Antibody recognition of migration and invasion enhancer 1

The site on migration and invasion enhancer 1 posed a problem of mixed chemistry. Its loops, helices and strands placed charged side chains beside hydrophobic ones and exposed backbone, and an antibody had to cover these while compensating polar groups for the water they lost.

The target sequence was: MSGEPGPTSEAPPPGEIEPGSGVRIVVEYCEPCGFEATYLELASAVKEQYPGIEIESRLGGTGAFEIEINGQLVFSKLENGGFPYEKDLIEAIRRASNGEPLEKITNSRPPCVIL

The starting antibody Fv was: VH: EVQLVESGGGLVQPGGSLRLSCAASGFTFSRYNMNWVRQAPGKGLEWVGEIESKAQDGTTHYAESVKGRFTISRDDSKNSLYLQMNSLKTEDTAVYYCARTAYYRSGSSPPIRALHPWGQGTTVTVSS VL: DIVMTQTPLSLSVTPGQPASISCKSSQSLVDSNGGNYLNWVLQKPGQSPQRLIYEASTRFSGVPDRFSGSGSGTDFTLKISRVEAEDVGVYYCMQSYGRFTFGQGTKLEIK

Computed backbone of the complex, before any changes:
């Protein structure tokens, strides 16, 4: 955020909110499954693009890697079988930040396989 | 106060080119998506296109009726929005408004967007 | 493109009487959380367009409470409970679900 200039240069008019404010991301994932590293990498990419964005995690059930934006589920590993691409989540966040309707992310990348 | 002022309208022949400007003040211009909307004489409003904020890499979107002929650009250091119009047709005759995308809280959804403020408009007449 | 259709296209009202304007969209404007991506805009004679209502029913600051919006999905209505002389102009619905599109406009006149 820029400094503390007068209200006419940086604050939105009364009744408006700042662009990008009011977007919250929650990633619900299975910690015992080892998904924390995937979450941290994803959260880092999101924060790089959107400094100050509200992104957090919570404990999920077995196999979960479930992403909500403002309470709306936009990606589900339980349904899709893989992990989300960073670019697709960044696009979903762009839509939310622009006040556009959210769409589910249906593309997924397969889990990393060490064989 | 938040303000938008268009300029650059005028008379031009079919096939010609014209560049419109929109000067912004009273808000952090680089943070907002900006729009062009036009109104042909005696007709309704028609969205022309949008350029997204700096955070969205200035991505542009256009109505089908102007795609390939019109180019929206912005200069955040000058708080200015531009519309380059090429290959003009008589049906492009209109008052052209710039308008800012503004955001408002929704109780249950991502922020709702609307157009506010609008400039006063600048008139483009395409006539032989 | 999402097509917005307004009816009527012209409306002549005695002062103090109600007015009602319909707006229909070619596809649903509601998201899965129930948010409606429908705005109403007024253009008074000789002026630039100005905001009236967002999210189908929420008035912008400074808009008189005689204006009310309703509807969801594909069918929306703007009502003016008691038309005043200052209400004359052209009313547009505008969708923000996708790239912005406007209805044809409804011209409100006093008779």
């Amino acid at each position: 955020m820029s400094g503390e200039p007068g209200p006419t240069s940086e604050a939105p008019p009364p009744g408006e909110i700042e662009p990008g404010s009011g977007v919250r991301i929650v990633v619900e994932y299975c910690e015992p499954c080892g998904f924390e590293a995937t979450y941290l990498e994803l959260a880092s990419a999101v924060k790089e693009q959107y400094p100050g964005i509200e992104i957090e995690s919570r404990l999920g059930g077995t196999g979960a890697f479930e992403i909500e934006i403002n309470g709306q589920l936009v990606f589900s590993k339980l349904e899709n079988g893989g992990f989300p691409y960073e670019k697709d989540l960044i696009e979903a966040i762009r839509r939310a930040s622009n006040g556009e309707p959210l769409e589910k992310i249906t593309n997924s990348r397969p889990p990393c396989v060490i064989l | 106060e938040v303000q938008l002022v268009e300029s650059g309208g005028g008379l031009v022949q079919p096939g010609g080119s014209l560049r419109l400007s929109c000067a912004a003040s009273g808000f952090t211009f680089s943070r907002y998506n900006m729009n062009w909307v036009r109104q042909a004489p005696g007709k309704g409003l028609e969205w022309v296109g949008e350029i997204e904020s700096k955070a969205q890499d200035g991505t542009t979107h256009y109505a089908e009726s102007v795609k390939g002929r019109f180019t929206i650009s912005r200069d955040d250091s000058k708080n200015s929005l531009y519309l380059q119009m090429n290959s003009l047709k008589t049906e492009d005759t209109a008052v052209y408004y710039c308008a800012r995308t503004a955001y408002y809280r929704s109780g249950s959804s991502p922020p709702i967007r609307a157009l506010h403020p609008w400039g006063q408009g600048t008139t483009v007449t395409v006539s032989s | 493109d999402i097509v917005m259709t307004q009816t009527p296209l012209s409306l002549s009202v005695t002062p103090g009487q109600p007015a009602s304007i319909s707006c229909k969209s070619s596809q649903s404007l509601v998201d899965s959380n129930g948010g409606n991506y429908l705005n109403w805009v007024l253009q008074k004679p000789g002026q630039s367009p100005q905001r009236l209502i967002y999210e189908a029913s929420t008035r912008f600051s400074g808009v008189p409470d005689r204006f009310s919006g309703s509807g969801s999905g594909t069918d929306f209505t703007l009502k003016i409970s008691r038309v005043e002389a200052e209400d004359v102009g052209v009313y547009y619905c505008m969708q923000s679900y996708g790239r912005f599109t406007f209805g044809q406009g409804t011209k409100l006149e006093i008779k």

All structures and changes in binding came from prediction, not measurement. Antibody residues are labelled heavy or light and numbered sequentially along each chain. Each mutant was made from, and compared with, the baseline, meaning the best design so far.

Heavy Q56H replaced a CDR-H2 glutamine that rested against target R94. Following this mutation, the complex showed greatly impaired predicted binding. No reliable pose emerged, so contacts could not explain the loss.

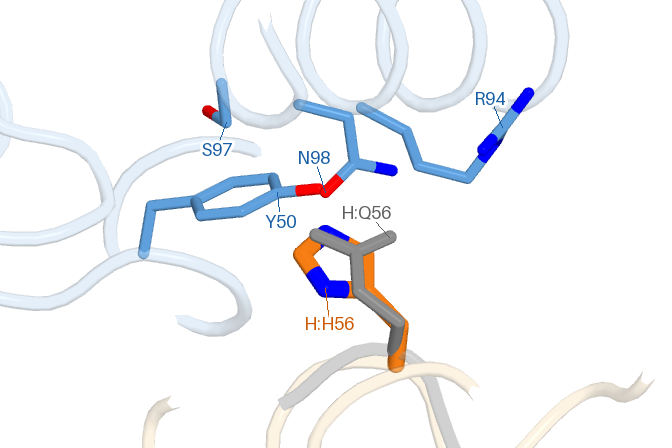
Heavy Q56H overlaid on the baseline pose, with the old side chain gray, the new one orange, and target Y50, R94, S97 and N98 blue. These views use one predicted model apiece and draw its polar contacts as dashes; the text follows the consensus of the predictions, so the two can differ.

Heavy E52S removed a CDR-H2 carboxylate that paired with target R94 but lay near target E100. The variant was predicted to be a far worse binder than the baseline. Its pose was uncertain, but the salt bridge had probably outweighed the neighboring repulsion.

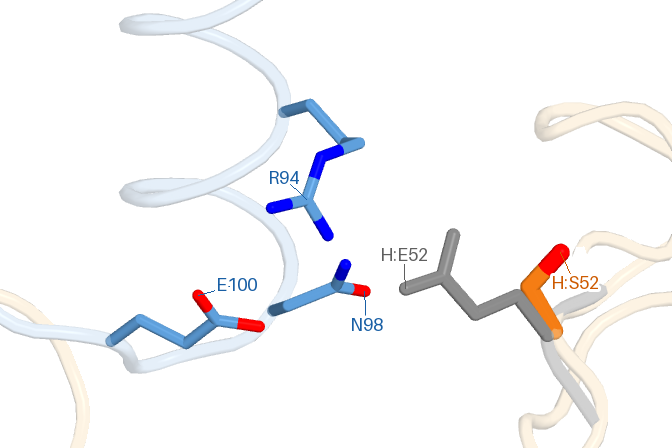
Heavy E52S overlaid on the baseline pose, beside target R94, N98 and E100.

Heavy A55N and A102R changed a CDR-H2 alanine without steady contacts and a CDR-H3 alanine touching target E16. Taken together, they were expected to weaken binding greatly. The antibody could not be placed reliably. Arginine may have been too bulky, but neither mutation was tested separately.

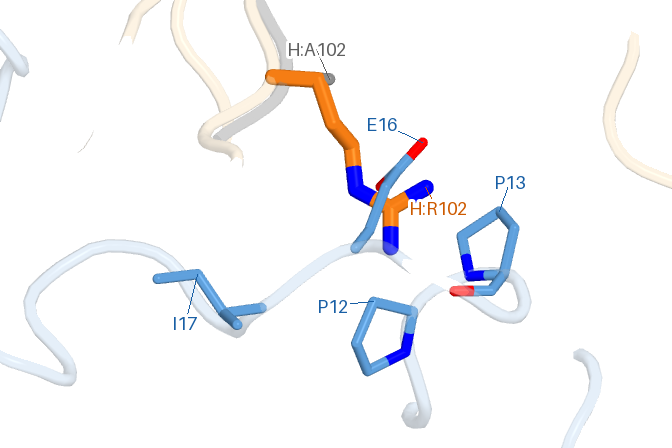
Heavy A102R overlaid on the baseline pose, beside target P12, P13, E16 and I17.

Heavy E52R reversed the charge that paired with target R94. The computed outcome was a large loss, with no dependable pose. Since serine and arginine both fared badly, an acidic partner for target R94 seemed to matter more than accommodating target E100.

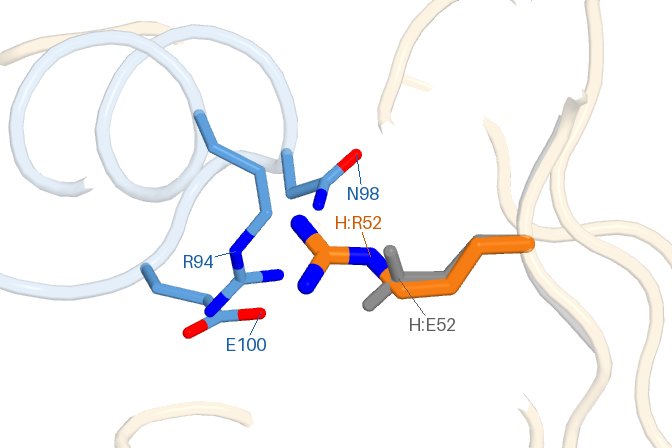
Heavy E52R overlaid on the baseline pose, beside target R94, N98 and E100.

Heavy R31F and Y32I altered CDR-H1, where the arginine paired with target E18 and hydrogen-bonded to the backbone of target P19, on which the tyrosine rested. Following these mutations, modelled binding was impaired. The new contacts were uncertain, though phenylalanine could not have supplied the salt bridge.

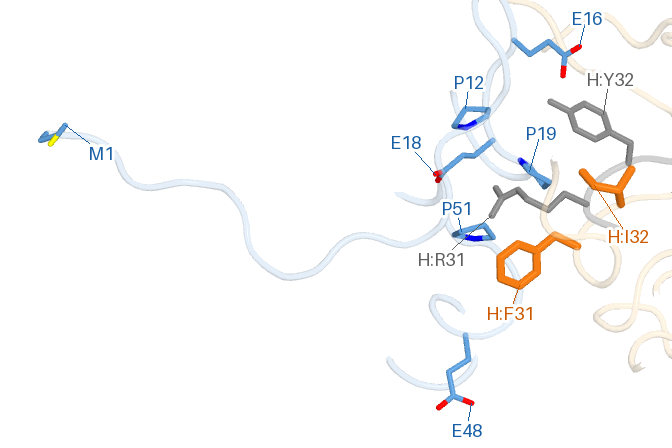
Heavy R31F and Y32I, with target residues including E16, E18 and P19.

Heavy Y103L came with light N33A. The CDR-H3 tyrosine lay against target I17, P19 and N98, sharing a backbone hydrogen bond with I17, while the CDR-L1 asparagine only grazed target N70 and Q72. The variant was a far better predicted binder and became the baseline. Heavy L103 kept the backbone bond and the packing against target I17 and P19, and light A33 settled against target Q72. Light S32 lost its bond to that glutamine, but light D31 and Y37 gained bonds to the backbone of target L102 and E100, respectively. Closer seating of CDR-L1 may have helped, though neither mutation could be credited alone.

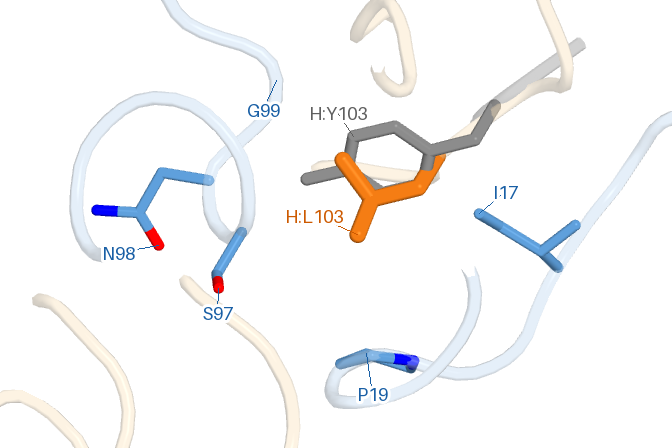
Heavy Y103L beside target I17, P19 and N98.

Heavy Y32K and P110L replaced the tyrosine on target P19 and a CDR-H3 proline touching target N70, A96 and L102. Taken as a pair, they were expected to bind less tightly. The lysine formed salt bridges with target E16 and E18, but the leucine missed target A96, and light D31 and Y37 lost their bonds to the target backbone. The new contacts apparently did not repay these losses.

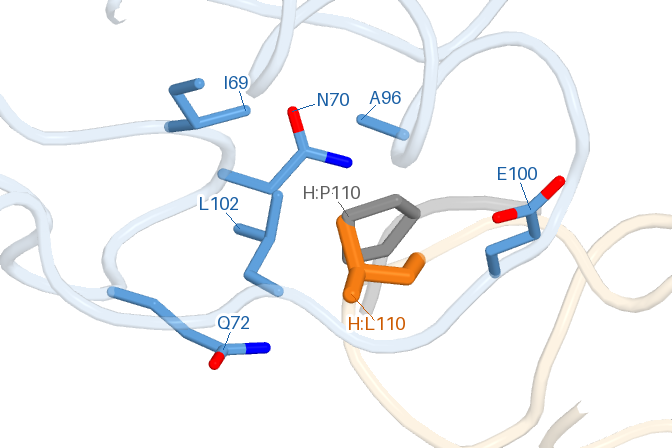
Heavy P110L beside target N70, A96 and L102.

Heavy Y32R changed only the tyrosine on target P19. The predicted outcome for engagement was a large loss. Arginine paired with target E16 and E18, while heavy R31 lost its bridge to target E18 and heavy N33 its bond to target N98. The added charge probably competed with an existing pair while sacrificing ring packing.

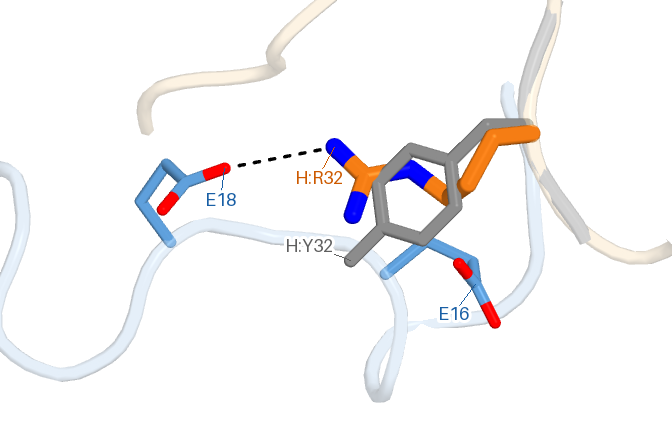
Heavy Y32R beside target E16 and E18, with the old binder overlaid on the new pose.

Light Y97L replaced a CDR-L3 ring lying on target P101. Following the mutation, computed binding was severely impaired. Leucine still touched the proline, but light D31 lost its bond to target L102 and light A33 left target Q72. Despite gains elsewhere, the flat ring seemed to seat the light chain better.

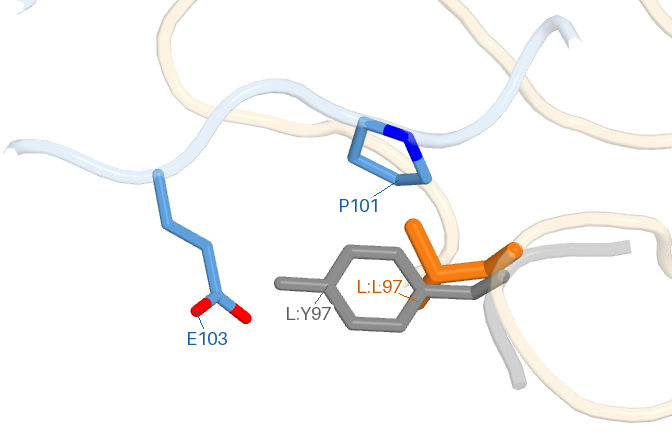
Light Y97L beside target P101 and E103.

Heavy Y32R and light A33G removed the ring on target P19 and the methyl group on target Q72. This variant was a far worse binder in prediction and had no trustworthy pose. Arginine alone had already been costly, leaving the glycine's effect unknown.

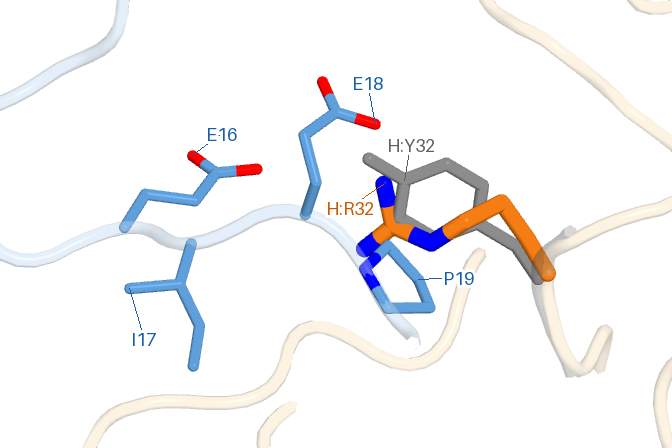
Heavy Y32R overlaid on the baseline pose, beside target E16, I17, E18 and P19.

Heavy Q56D and R113Y replaced the glutamine against target R94 and N98 and a CDR-H3 arginine that touched target G99 and paired with target E100. Taken together, they were expected to loosen binding greatly. No pose was secure. The forfeited salt bridge was a plausible cause, although aspartate may have contributed.

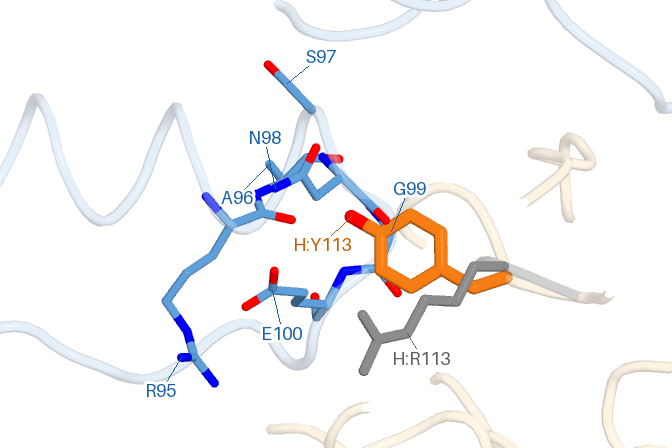
Heavy R113Y overlaid on the baseline pose, beside target N98, G99 and E100.

Heavy L103A shortened the leucine covering target I17 and P19. The modelled outcome was a large loss. The geometry was unresolved, but a methyl group presumably could not cover the patch that leucine and tyrosine had reached.

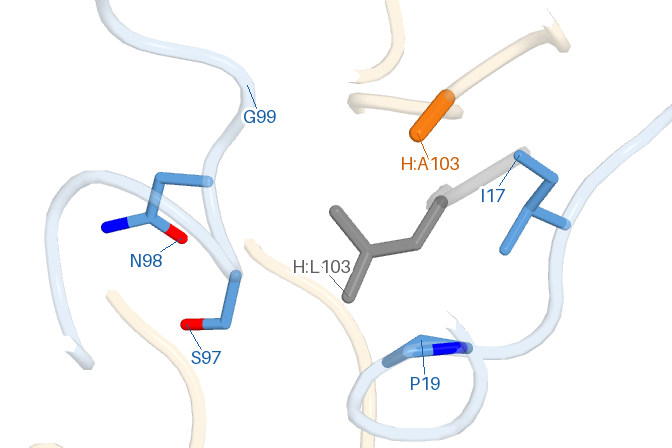
Heavy L103A beside target I17, P19 and N98.

Light S32L enlarged a CDR-L1 serine that only brushed target L102 and K104. Following this mutation, the complex showed improved predicted binding, and the mutant became the baseline. Leucine contacted target V74, L102, E103 and K104 and shared a backbone hydrogen bond with L102. It probably buried nonpolar surface that serine had left open.

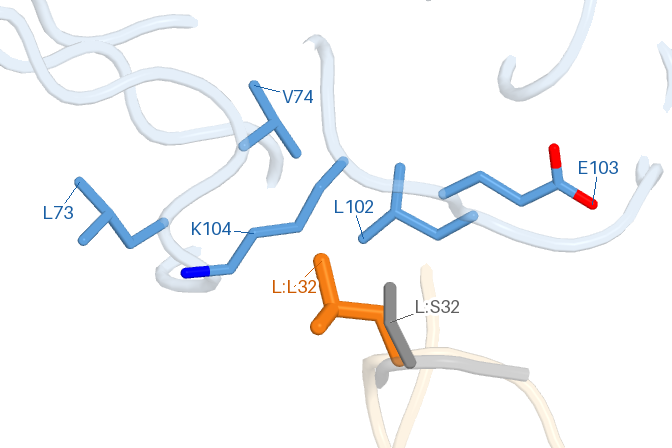
Light S32L beside target V74, L102, E103 and K104.

Heavy Q56H and light D31N changed the glutamine against target R94 and N98 and an aspartate that touched target P101 and bonded to the backbone of target L102. The variant was predicted to be about as good a binder as the baseline and was not kept. Histidine hydrogen-bonded to target Y50 and N98, but light positions 31 and 32 both lost their bonds to target L102. Gains on one chain may have offset losses on the other.

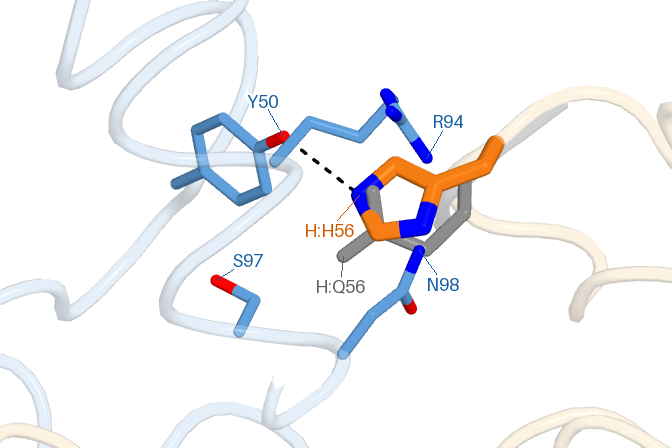
Heavy Q56H beside target Y50, R94, S97 and N98.

Heavy A55I and Q56H replaced the alanine lacking a steady partner and the same glutamine against target R94 and N98. Taken together, they were expected to tighten binding, and both entered the baseline. Isoleucine lay against target Y50 and bonded through its backbone to target Q49, while histidine bonded to target Y50 and N98 and touched target R94. Joint coverage of the target tyrosine probably helped. Since histidine alone had harmed the starting design, its value appeared to depend on context.

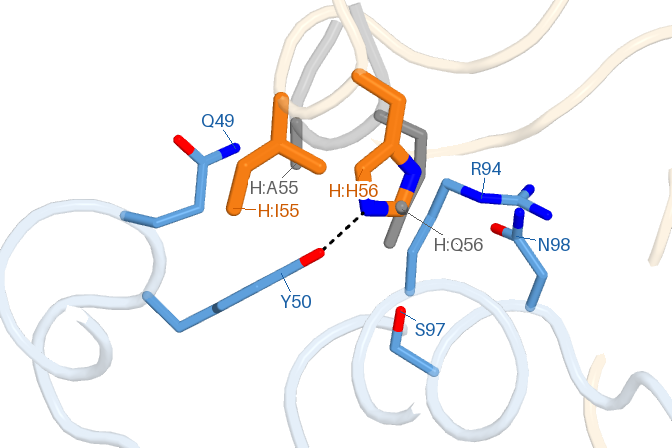
Heavy A55I and Q56H beside target Q49, Y50, R94 and N98.

Heavy R105Q neutralized a CDR-H3 arginine that touched target I17 and shared a backbone bond with target G15. The predicted outcome was essentially no change, and the baseline stood. Glutamine preserved both contacts, suggesting that the charge was dispensable.

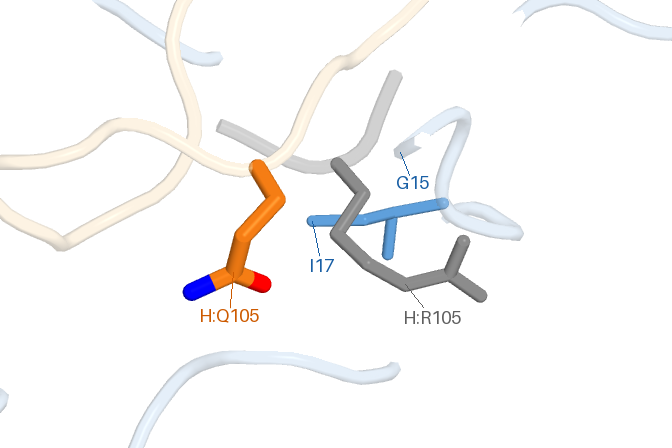
Heavy R105Q beside target G15 and I17.

Light R99Q neutralized a CDR-L3 arginine paired with target E100 but close to target R94. Following the mutation, computed binding was about unchanged, and arginine was retained. Glutamine made no lasting contact, so the lost attraction and relieved repulsion may have cancelled.

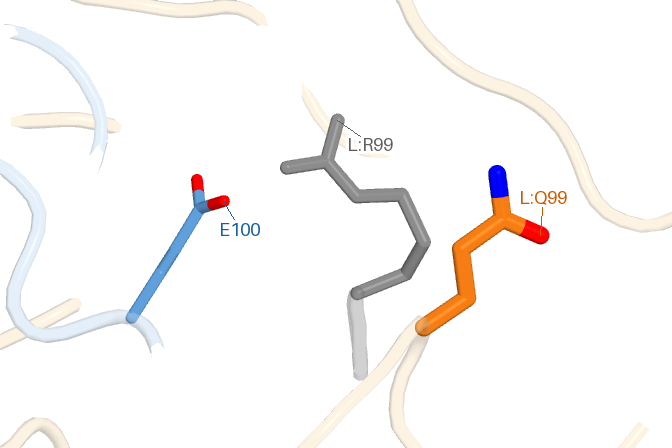
Light R99Q beside target E100.

The best design carried heavy A55I, Q56H and Y103L with light S32L and N33A, and was predicted to bind far better than the start.

Its sequence was: VH: EVQLVESGGGLVQPGGSLRLSCAASGFTFSRYNMNWVRQAPGKGLEWVGEIESKIHDGTTHYAESVKGRFTISRDDSKNSLYLQMNSLKTEDTAVYYCARTALYRSGSSPPIRALHPWGQGTTVTVSS VL: DIVMTQTPLSLSVTPGQPASISCKSSQSLVDLAGGNYLNWVLQKPGQSPQRLIYEASTRFSGVPDRFSGSGSGTDFTLKISRVEAEDVGVYYCMQSYGRFTFGQGTKLEIK

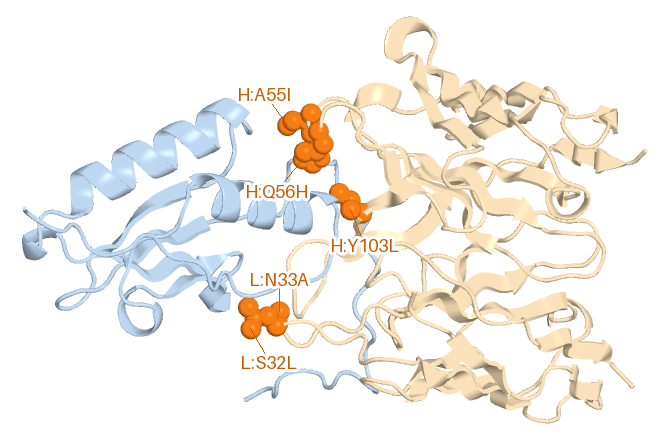
The final complex, with the target pale blue, the binder pale orange and side chains differing from the start as orange spheres.

Overall, the predictions favored nonpolar packing alongside hydrogen bonds to the target's loop backbone. Leucine suited heavy 103, over target I17 and P19, and light 32, against target V74 and L102, flanked by aspartate at light 31 and a small alanine at light 33. Tyrosines at heavy 32 and light 97 suited the target prolines, and heavy I55 with H56 suited target Y50. The predictions also favored keeping acidic heavy E52 opposite target R94 and, on the weaker evidence of double mutants, heavy R31, A102, P110 and R113. Charge mattered little at heavy 105 or light 99. The changes to avoid were removing the heavy 52 carboxylate, shrinking heavy 103 to alanine, and giving up either ring on proline, even in exchange for new salt bridges.